# Designing a minibinder against photoactive yellow protein

Our target is photoactive yellow protein, a small bacterial sensor of blue light.

Here is its sequence: MKLNGPLPFADPALGARLPAVSAGTLDELDYGVVEMDSAGVVLRYNRTESNFSGLNAEQVVGRHFFRDVAPCSNNRRVAQRYEQSALDETIDYVFSLRMKPTPVTLRMLKLATAPTMYLLVQWP

And here is our starting binder, 79 residues long: EEYIEKAFKDPEALRKFVYKLYYKGKGESYKKAVKKLVKEINKKFGSNMDPDSVVYQFKQAESAEQKLEFLLAILANLQ

The two are predicted to dock like this:
Amino acid sequence: MKLNGPLPFADPALGARLPAVSAGTLDELDYGVVEMDSAGVVLRYNRTESNFSGLNAEQVVGRHFFRDVAPCSNNRRVAQRYEQSALDETIDYVFSLRMKPTPVTLRMLKLATAPTMYLLVQWP
Amino acid sequence: EEYIEKAFKDPEALRKFVYKLYYKGKGESYKKAVKKLVKEINKKFGSNMDPDSVVYQFKQAESAEQKLEFLLAILANLQ
Repeated sequence: MKLNGPLPFADPALGARLPAVSAGTLDELDYGVVEMDSAGVVLRYNRTESNFSGLNAEQVVGRHFFRDVAPCSNNRRVAQRYEQSALDETIDYVFSLRMKPTPVTLRMLKLATAPTMYLLVQWP
Repeated sequence: EEYIEKAFKDPEALRKFVYKLYYKGKGESYKKAVKKLVKEINKKFGSNMDPDSVVYQFKQAESAEQKLEFLLAILANLQ
């Protein structure tokens, strides 16, 4: 498992690598990162995702992501996928943050042994 | 219920529905109509969107057209 080096969106080991990544490094990624606890409460929210959503991390951290922050993704395609014990799925999706529908690629990550899970957002 | 079924297949039907509710002012707030629509979408597609949270997001929109585009995107993702 690589713990250092570049963090491309499609890295097969990304779910194992992200917990150790510093906030500064997360903020420099060219994709959005939402880190949640197992209950769906936001722990970290990087600068790229803030830029797209129009929400500052201070407004988001500590809130339930699928109930409060992105309620329209509380559905079978996104939120319900995290009911699995392990998850690494990538889908095309229309993200409607800031009331402007935008086609994105979502990658949903959950490791069976990890206390955190991730929603990654790649803008076109 | 019938109009929701049409909306799932025809975005123009959803547009007409939203404008009819807004234009006629039937004594129900626009917020109540949106919550009802969200609940019907949840039932039809097995989603669990919180109706109050969706209405709160709608308050951020600058126009009825932006609200409609948001609803259309929700439906498109569920198709």

The site is made mostly of loops. One stretch of the target runs from Arg67 through Pro71, Cys72, Asn74 and Asn75 to Arg77, with Gln80 on a helix just beyond. Another supplies Tyr93 and Val94 on a strand, followed by Ser96, Met99 and Pro101. The binder meets this surface with the end of helix 3, the loop after it, and helices 4 and 5.

Everything I call stronger or weaker binding rests on a computed assessment of predicted structures, and none of it is measured. Each design makes one or more substitutions in the best sequence so far, which I call the template.

## The central loop and the helices facing Met99

We begin with I41L+D50N+L71N. The binder's Asp50, in the loop, rests against the target's Arg67, while its Ile41 and Leu71 make no lasting contact. The result is a binder predicted to grip the target less firmly than the template does. It finds no reliable docking position, so there are no new contacts to inspect. Losing a negative charge beside arginine could matter, as could putting polar asparagine in place of a leucine that may support the fold, but we cannot separate these effects.

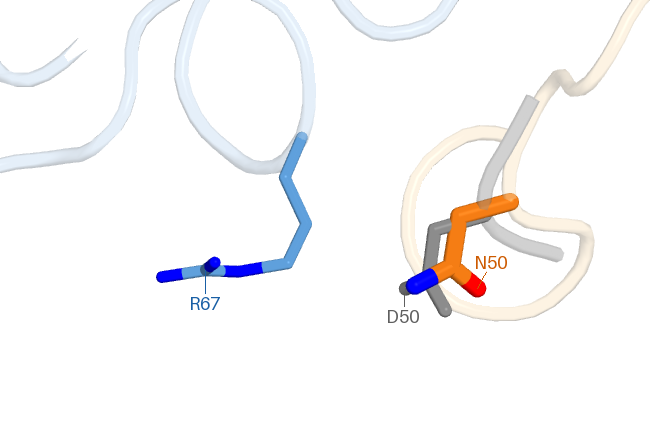
D50N is shown beside the target's Arg67, with the old side chain in gray, the new one in orange and target residues in blue. Only one of the repeated predictions is pictured each time, with dashes for its possible hydrogen bonds; the text counts only contacts that most of the models share.

Next is F70H, on helix 5, where the binder's phenylalanine lies against the target's Cys72, Ser96 and Met99. The substitution leaves predicted binding about unchanged, and we keep the template. Histidine hydrogen-bonds to Ser96 and touches Pro101, giving up Cys72 and Met99. The binder's Gln57 shifts from the target's Pro71 to bond with Ser96, and its Met49 gains a backbone bond to the target's Asn74. The new polar interactions seem roughly to repay the lost packing.

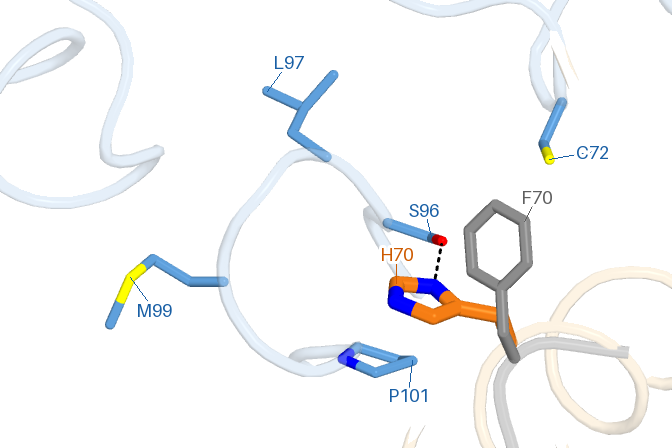
F70H is shown among the target's Cys72, Ser96, Leu97, Met99 and Pro101.

F58M changes a phenylalanine on the binder's helix 4 that has no regular contact with the target. Predicted affinity stands above that of the template, so this design takes its place. The methionine only grazes the target's Met99, which hardly explains the gain. Perhaps a flexible side chain lets the binder's helices settle more comfortably.

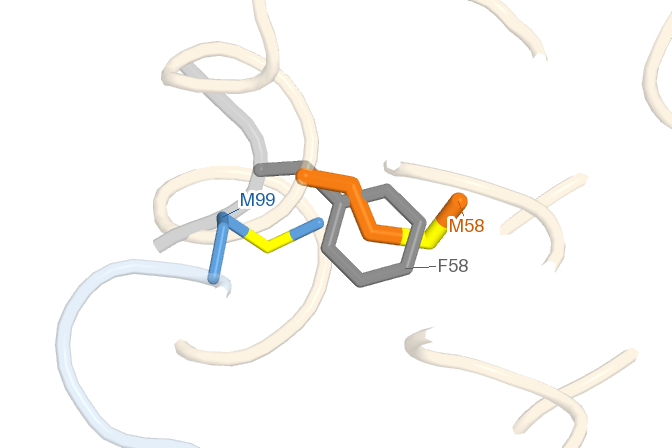
F58M is shown near the target's Met99.

## The binder's tail and the contacts around Asn75

L78Y replaces the binder's Leu78, which sits at the end of helix 5 against the target's Asn75. This design is expected to hold the target less firmly than the template. Tyrosine still lies against Asn75, so the contacts offer little explanation. Its broad, rigid ring may simply fit less well.

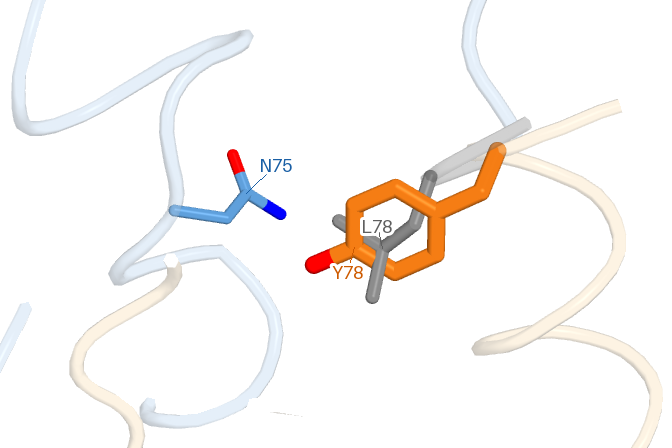
L78Y is shown beside the target's Asn75.

L78T puts a small, polar side chain in place of that same leucine against Asn75. It greatly weakens predicted binding. Threonine no longer holds contact with the target, and the binder's neighboring Asn77 loses its backbone hydrogen bond to the target's Arg77. Leucine probably offers the reach and shape to seat this end of the helix, which neither replacement matches.

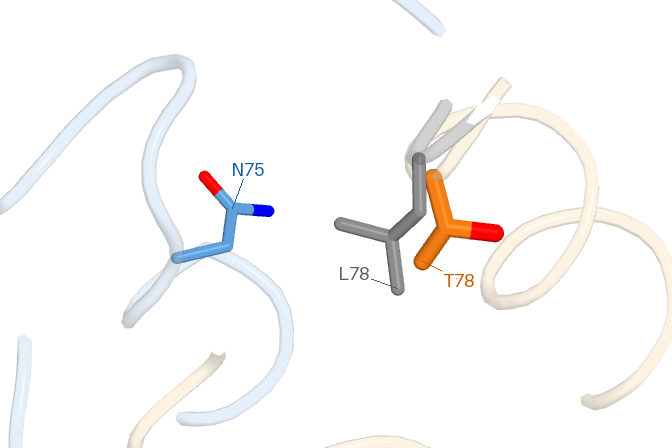
L78T is shown with the target's Asn75.

Now consider F45N+N48S+M49L. The binder's Phe45 has a backbone hydrogen bond with the target's Arg76, its Asn48 bonds with the target's Asn74, and its Met49 lies over the target's Pro71 and Cys72. Computed affinity falls far below the template's. No dependable arrangement of the complex emerges. Backbone bonds need precise geometry, so reshaping this segment may undo several together, though we cannot blame any one substitution.

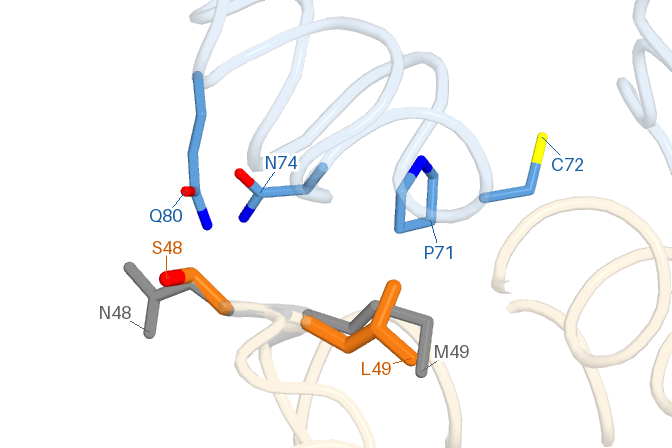
M49L and N48S are shown with the target's Pro71, Cys72, Asn74 and Gln80.

## The surfaces around Pro71 and Pro101

Q57N shortens the binder's Gln57, which rests on the target's Pro71, while keeping its amide group. The model gives us a binder with a looser grip than the template's. Asparagine still touches Pro71, but the binder's Ala61 parts from the target's Met99. Glutamine's extra length may help position the end of helix 4.

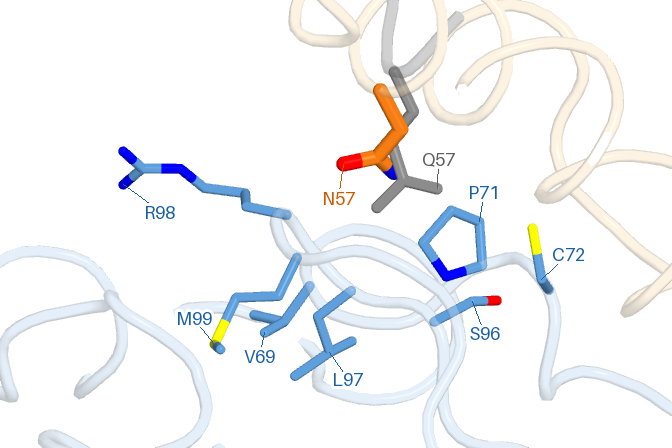
Q57N is shown with nearby target residues, including Val69, Pro71, Cys72, Ser96 and Met99.

D50G removes the binder side chain that leans on the target's Arg67. This sharply weakens binding in the prediction. Glycine makes no lasting contact, and the damage spreads along the binder: Ser53 loses its hydrogen bond to the backbone of Arg67, and Val54 leaves the target's Pro71. A new bond from the binder's Gln57 to the backbone of the target's Ser96 does not compensate. Aspartate likely both complements the arginine's charge and steadies the start of helix 4, whereas glycine adds flexibility.

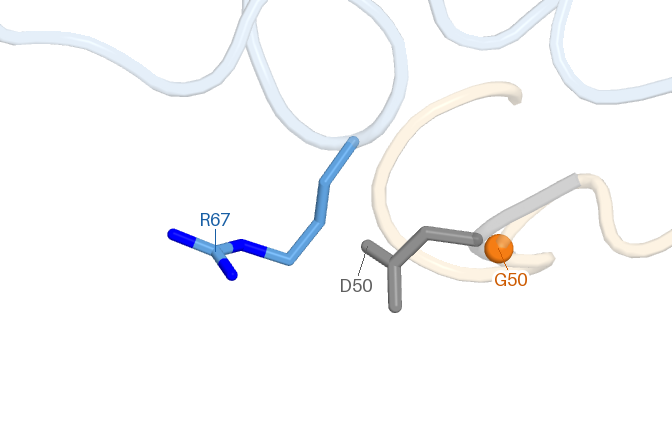
D50G is shown beside the target's Arg67.

A73G takes away a methyl group on the binder's helix 5 that nestles against the target's Val94 and Pro101. Expected affinity is below that of the template. Glycine only brushes the target's Val94 and Ser96. The methyl presumably fills a small nonpolar space, and alanine also favors a helix more than glycine does.

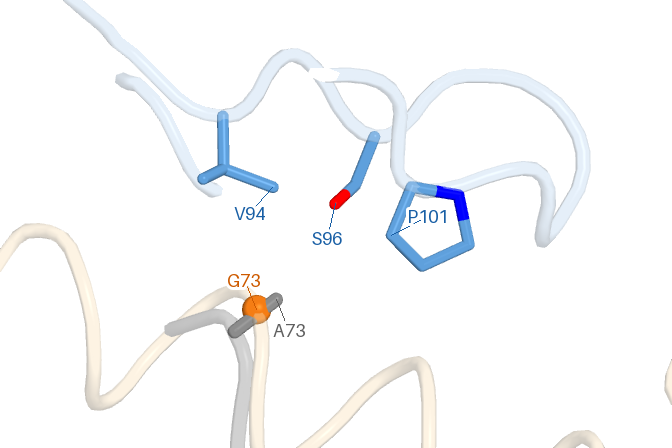
A73G is shown with the target's Val94, Ser96 and Pro101.

V54M lengthens the binder's Val54, which touches the target's Pro71 from helix 4. It yields a binder predicted to grip more firmly, and this becomes our template. Methionine keeps Pro71 and also reaches the target's Cys72, although the binder's Phe45 loses its backbone bond to the target's Arg76. A longer, pliable, nonpolar chain appears to cover this patch more fully.

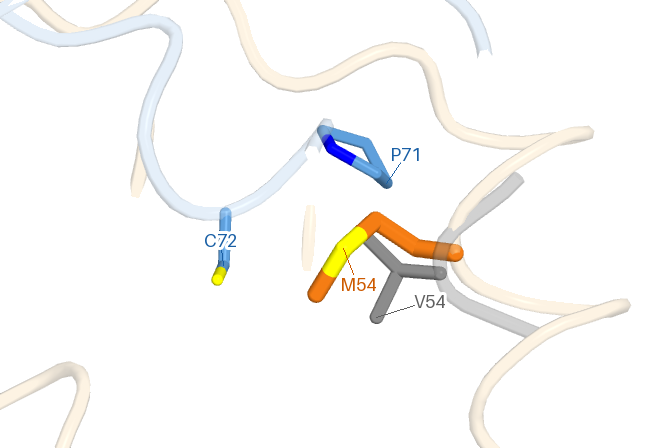
V54M is shown against the target's Pro71 and Cys72.

## The center of the interface and its outskirts

K16E reverses a charge on the binder's helix 2, where Lys16 has no persistent target contact. Modelled binding is essentially unchanged, and the template stays. Glutamate makes no contact either, so the charge here seems to matter little.

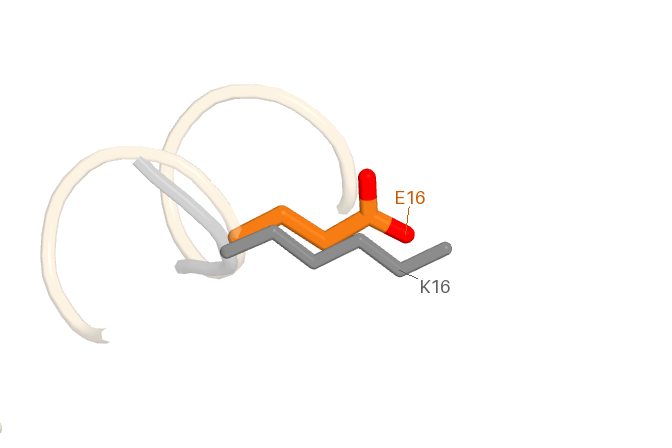
K16E is shown with no target residue close enough to draw.

M54N exchanges the binder's methionine over the target's Pro71 and Cys72 for a shorter amide. Predicted affinity ends up far beneath the template's. The binder no longer docks in a trustworthy way. Both valine and methionine offer this patch a nonpolar surface, while asparagine probably brings a polar group that lacks good partners.

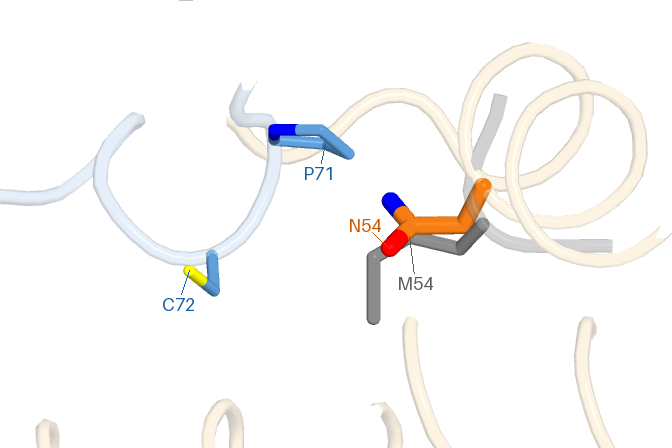
M54N is shown with the target's Pro71 and Cys72.

E69Q neutralizes the binder's Glu69, which just skims the target's Pro101. This binder is computed to grip about as firmly as the template, which we retain. Glutamine skims Pro101 too, and the backbone bond between the binder's Phe45 and the target's Arg76 returns without evident benefit. The negative charge appears dispensable at this edge.

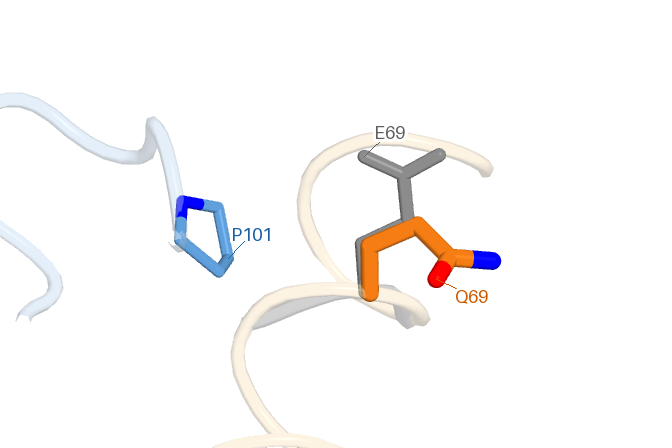
E69Q is shown near the target's Pro101.

F45Y+N48T+L78A alters the binder's Phe45, now in only light contact with the target's Arg76, its Asn48, bonded to the target's Asn74, and its Leu78, against the target's Asn75. Together they weaken predicted binding. Yet Tyr45 makes a backbone bond with Arg76, and Thr48 keeps the bonds to Asn74 while adding more to it and to the target's Gln80. The binder's Gln66 also bonds to the backbone of the target's Met99.

On the other side, Ala78 leaves Asn75 and merely grazes Arg76, while the binder's Met49 loses the target's Pro71 and its Gln57 loses a bond to the backbone of the target's Val69. Lost packing may outweigh the added hydrogen bonds. That would fit the other results at position 78, though alanine's effect is not isolated.

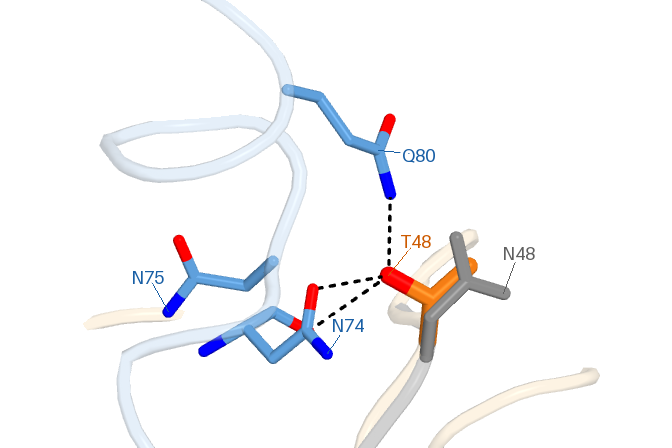
N48T is shown with the target's Asn74, Asn75 and Gln80.

K24I+G25L+K67L makes three binder positions more hydrophobic. Lys24, on helix 2, and Gly25, just after it, have no stable target contact, and Lys67, on helix 5, lightly touches the target's Met99. Predicted affinity rises above the template's, and we carry all three forward. Ile24 and Leu25 still make no contact, and Leu67 remains marginal. The binder's Gln66 gains a hydrogen bond to the backbone of Met99, while its Ala61 loses touch with that residue. Better packing within the binder is a plausible cause, but no single substitution can take the credit.

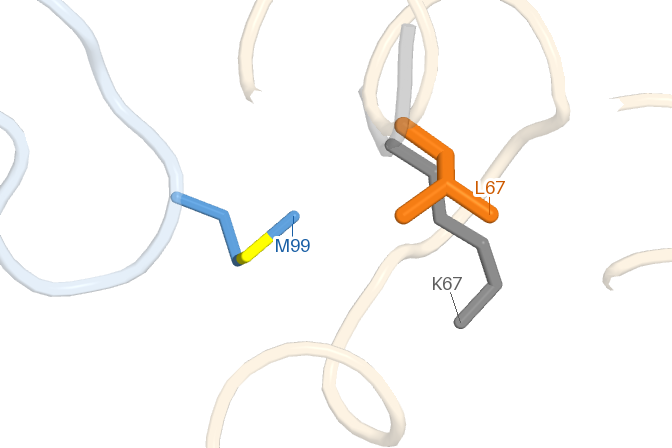
K67L is shown near the target's Met99.

M54W puts the largest side chain where the binder's methionine covers the target's Pro71 and Cys72. The resulting binder is predicted to grip far less firmly than the template. No convincing bound position is found. Hydrophobicity alone seems insufficient here: the rigid indole is probably too bulky for a space that accepts valine and suits methionine.

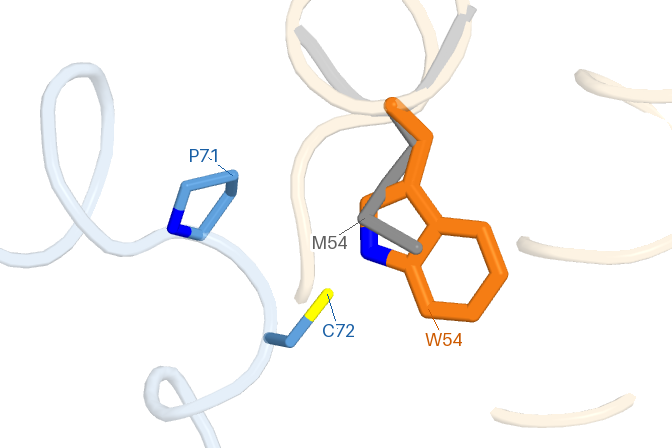
M54W is shown with the target's Pro71 and Cys72.

K6R replaces the binder's Lys6, on helix 1, which has no sustained contact with the target. It leaves expected binding much as it was, so the template stands. Arginine keeps the charge and likewise stays clear of the interface.

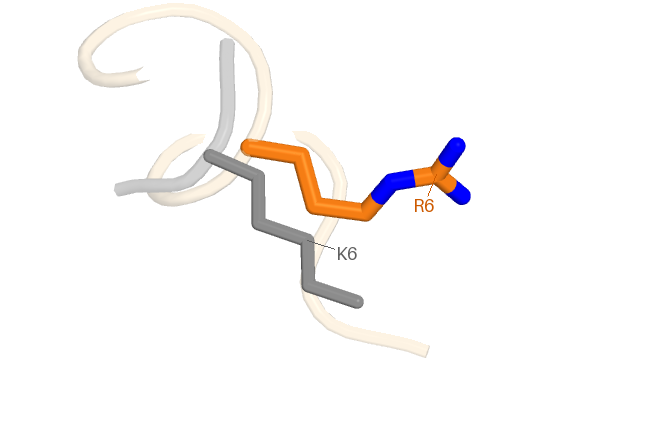
K6R is shown with no target residue near enough to draw.

## The whole interface

The best design carries K24I+G25L+V54M+F58M+K67L. Its predicted binding is far stronger than the starting binder's, and its interface is modelled with confidence.

Here is its sequence: EEYIEKAFKDPEALRKFVYKLYYILKGESYKKAVKKLVKEINKKFGSNMDPDSMVYQMKQAESAEQLLEFLLAILANLQ

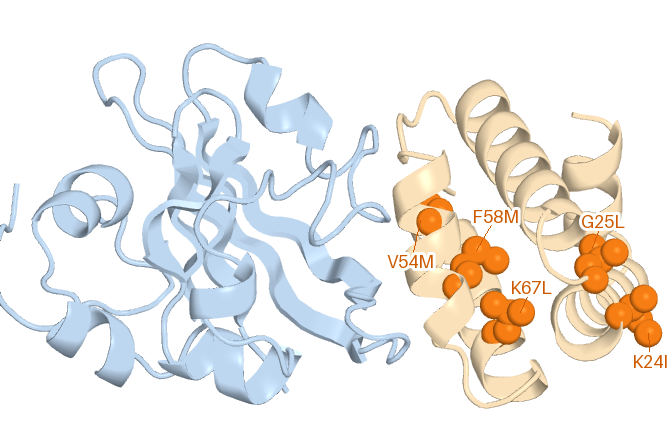
The final complex is shown with the target in pale blue, the binder in pale orange and the side chains that differ from the start as orange spheres.

So what does this target want? The predictions favor nonpolar cover over its Pro71 and Cys72, supplied by the binder's Met49, Met54 and Ile74. Position 54 does best with flexible methionine, and poorly with polar asparagine or bulky tryptophan. Nearby, they favor aspartate at binder position 50 against the target's Arg67, and the full length of glutamine at 57. They also favor keeping the binder's segment from 45 to 49, whose backbone bonds with the target's Asn74, Arg76 and Gln80.

Along the binder's helix 5, the predictions accept phenylalanine or histidine at 70, facing the target's Ser96. They prefer alanine at 73 against the target's Val94 and Pro101, and leucine at 78 against its Asn75, with the binder's Asn77 bonding to the target's Arg77 and Val94. Behind the contact surface, they favor methionine at binder position 58 and the hydrophobic set at 24, 25 and 67, taken together, while the changes at 6, 16 and 69 make little difference. What they discourage is glycine at 50 or 73, tyrosine or threonine at 78, and counting on extra hydrogen bonds to make up for lost packing.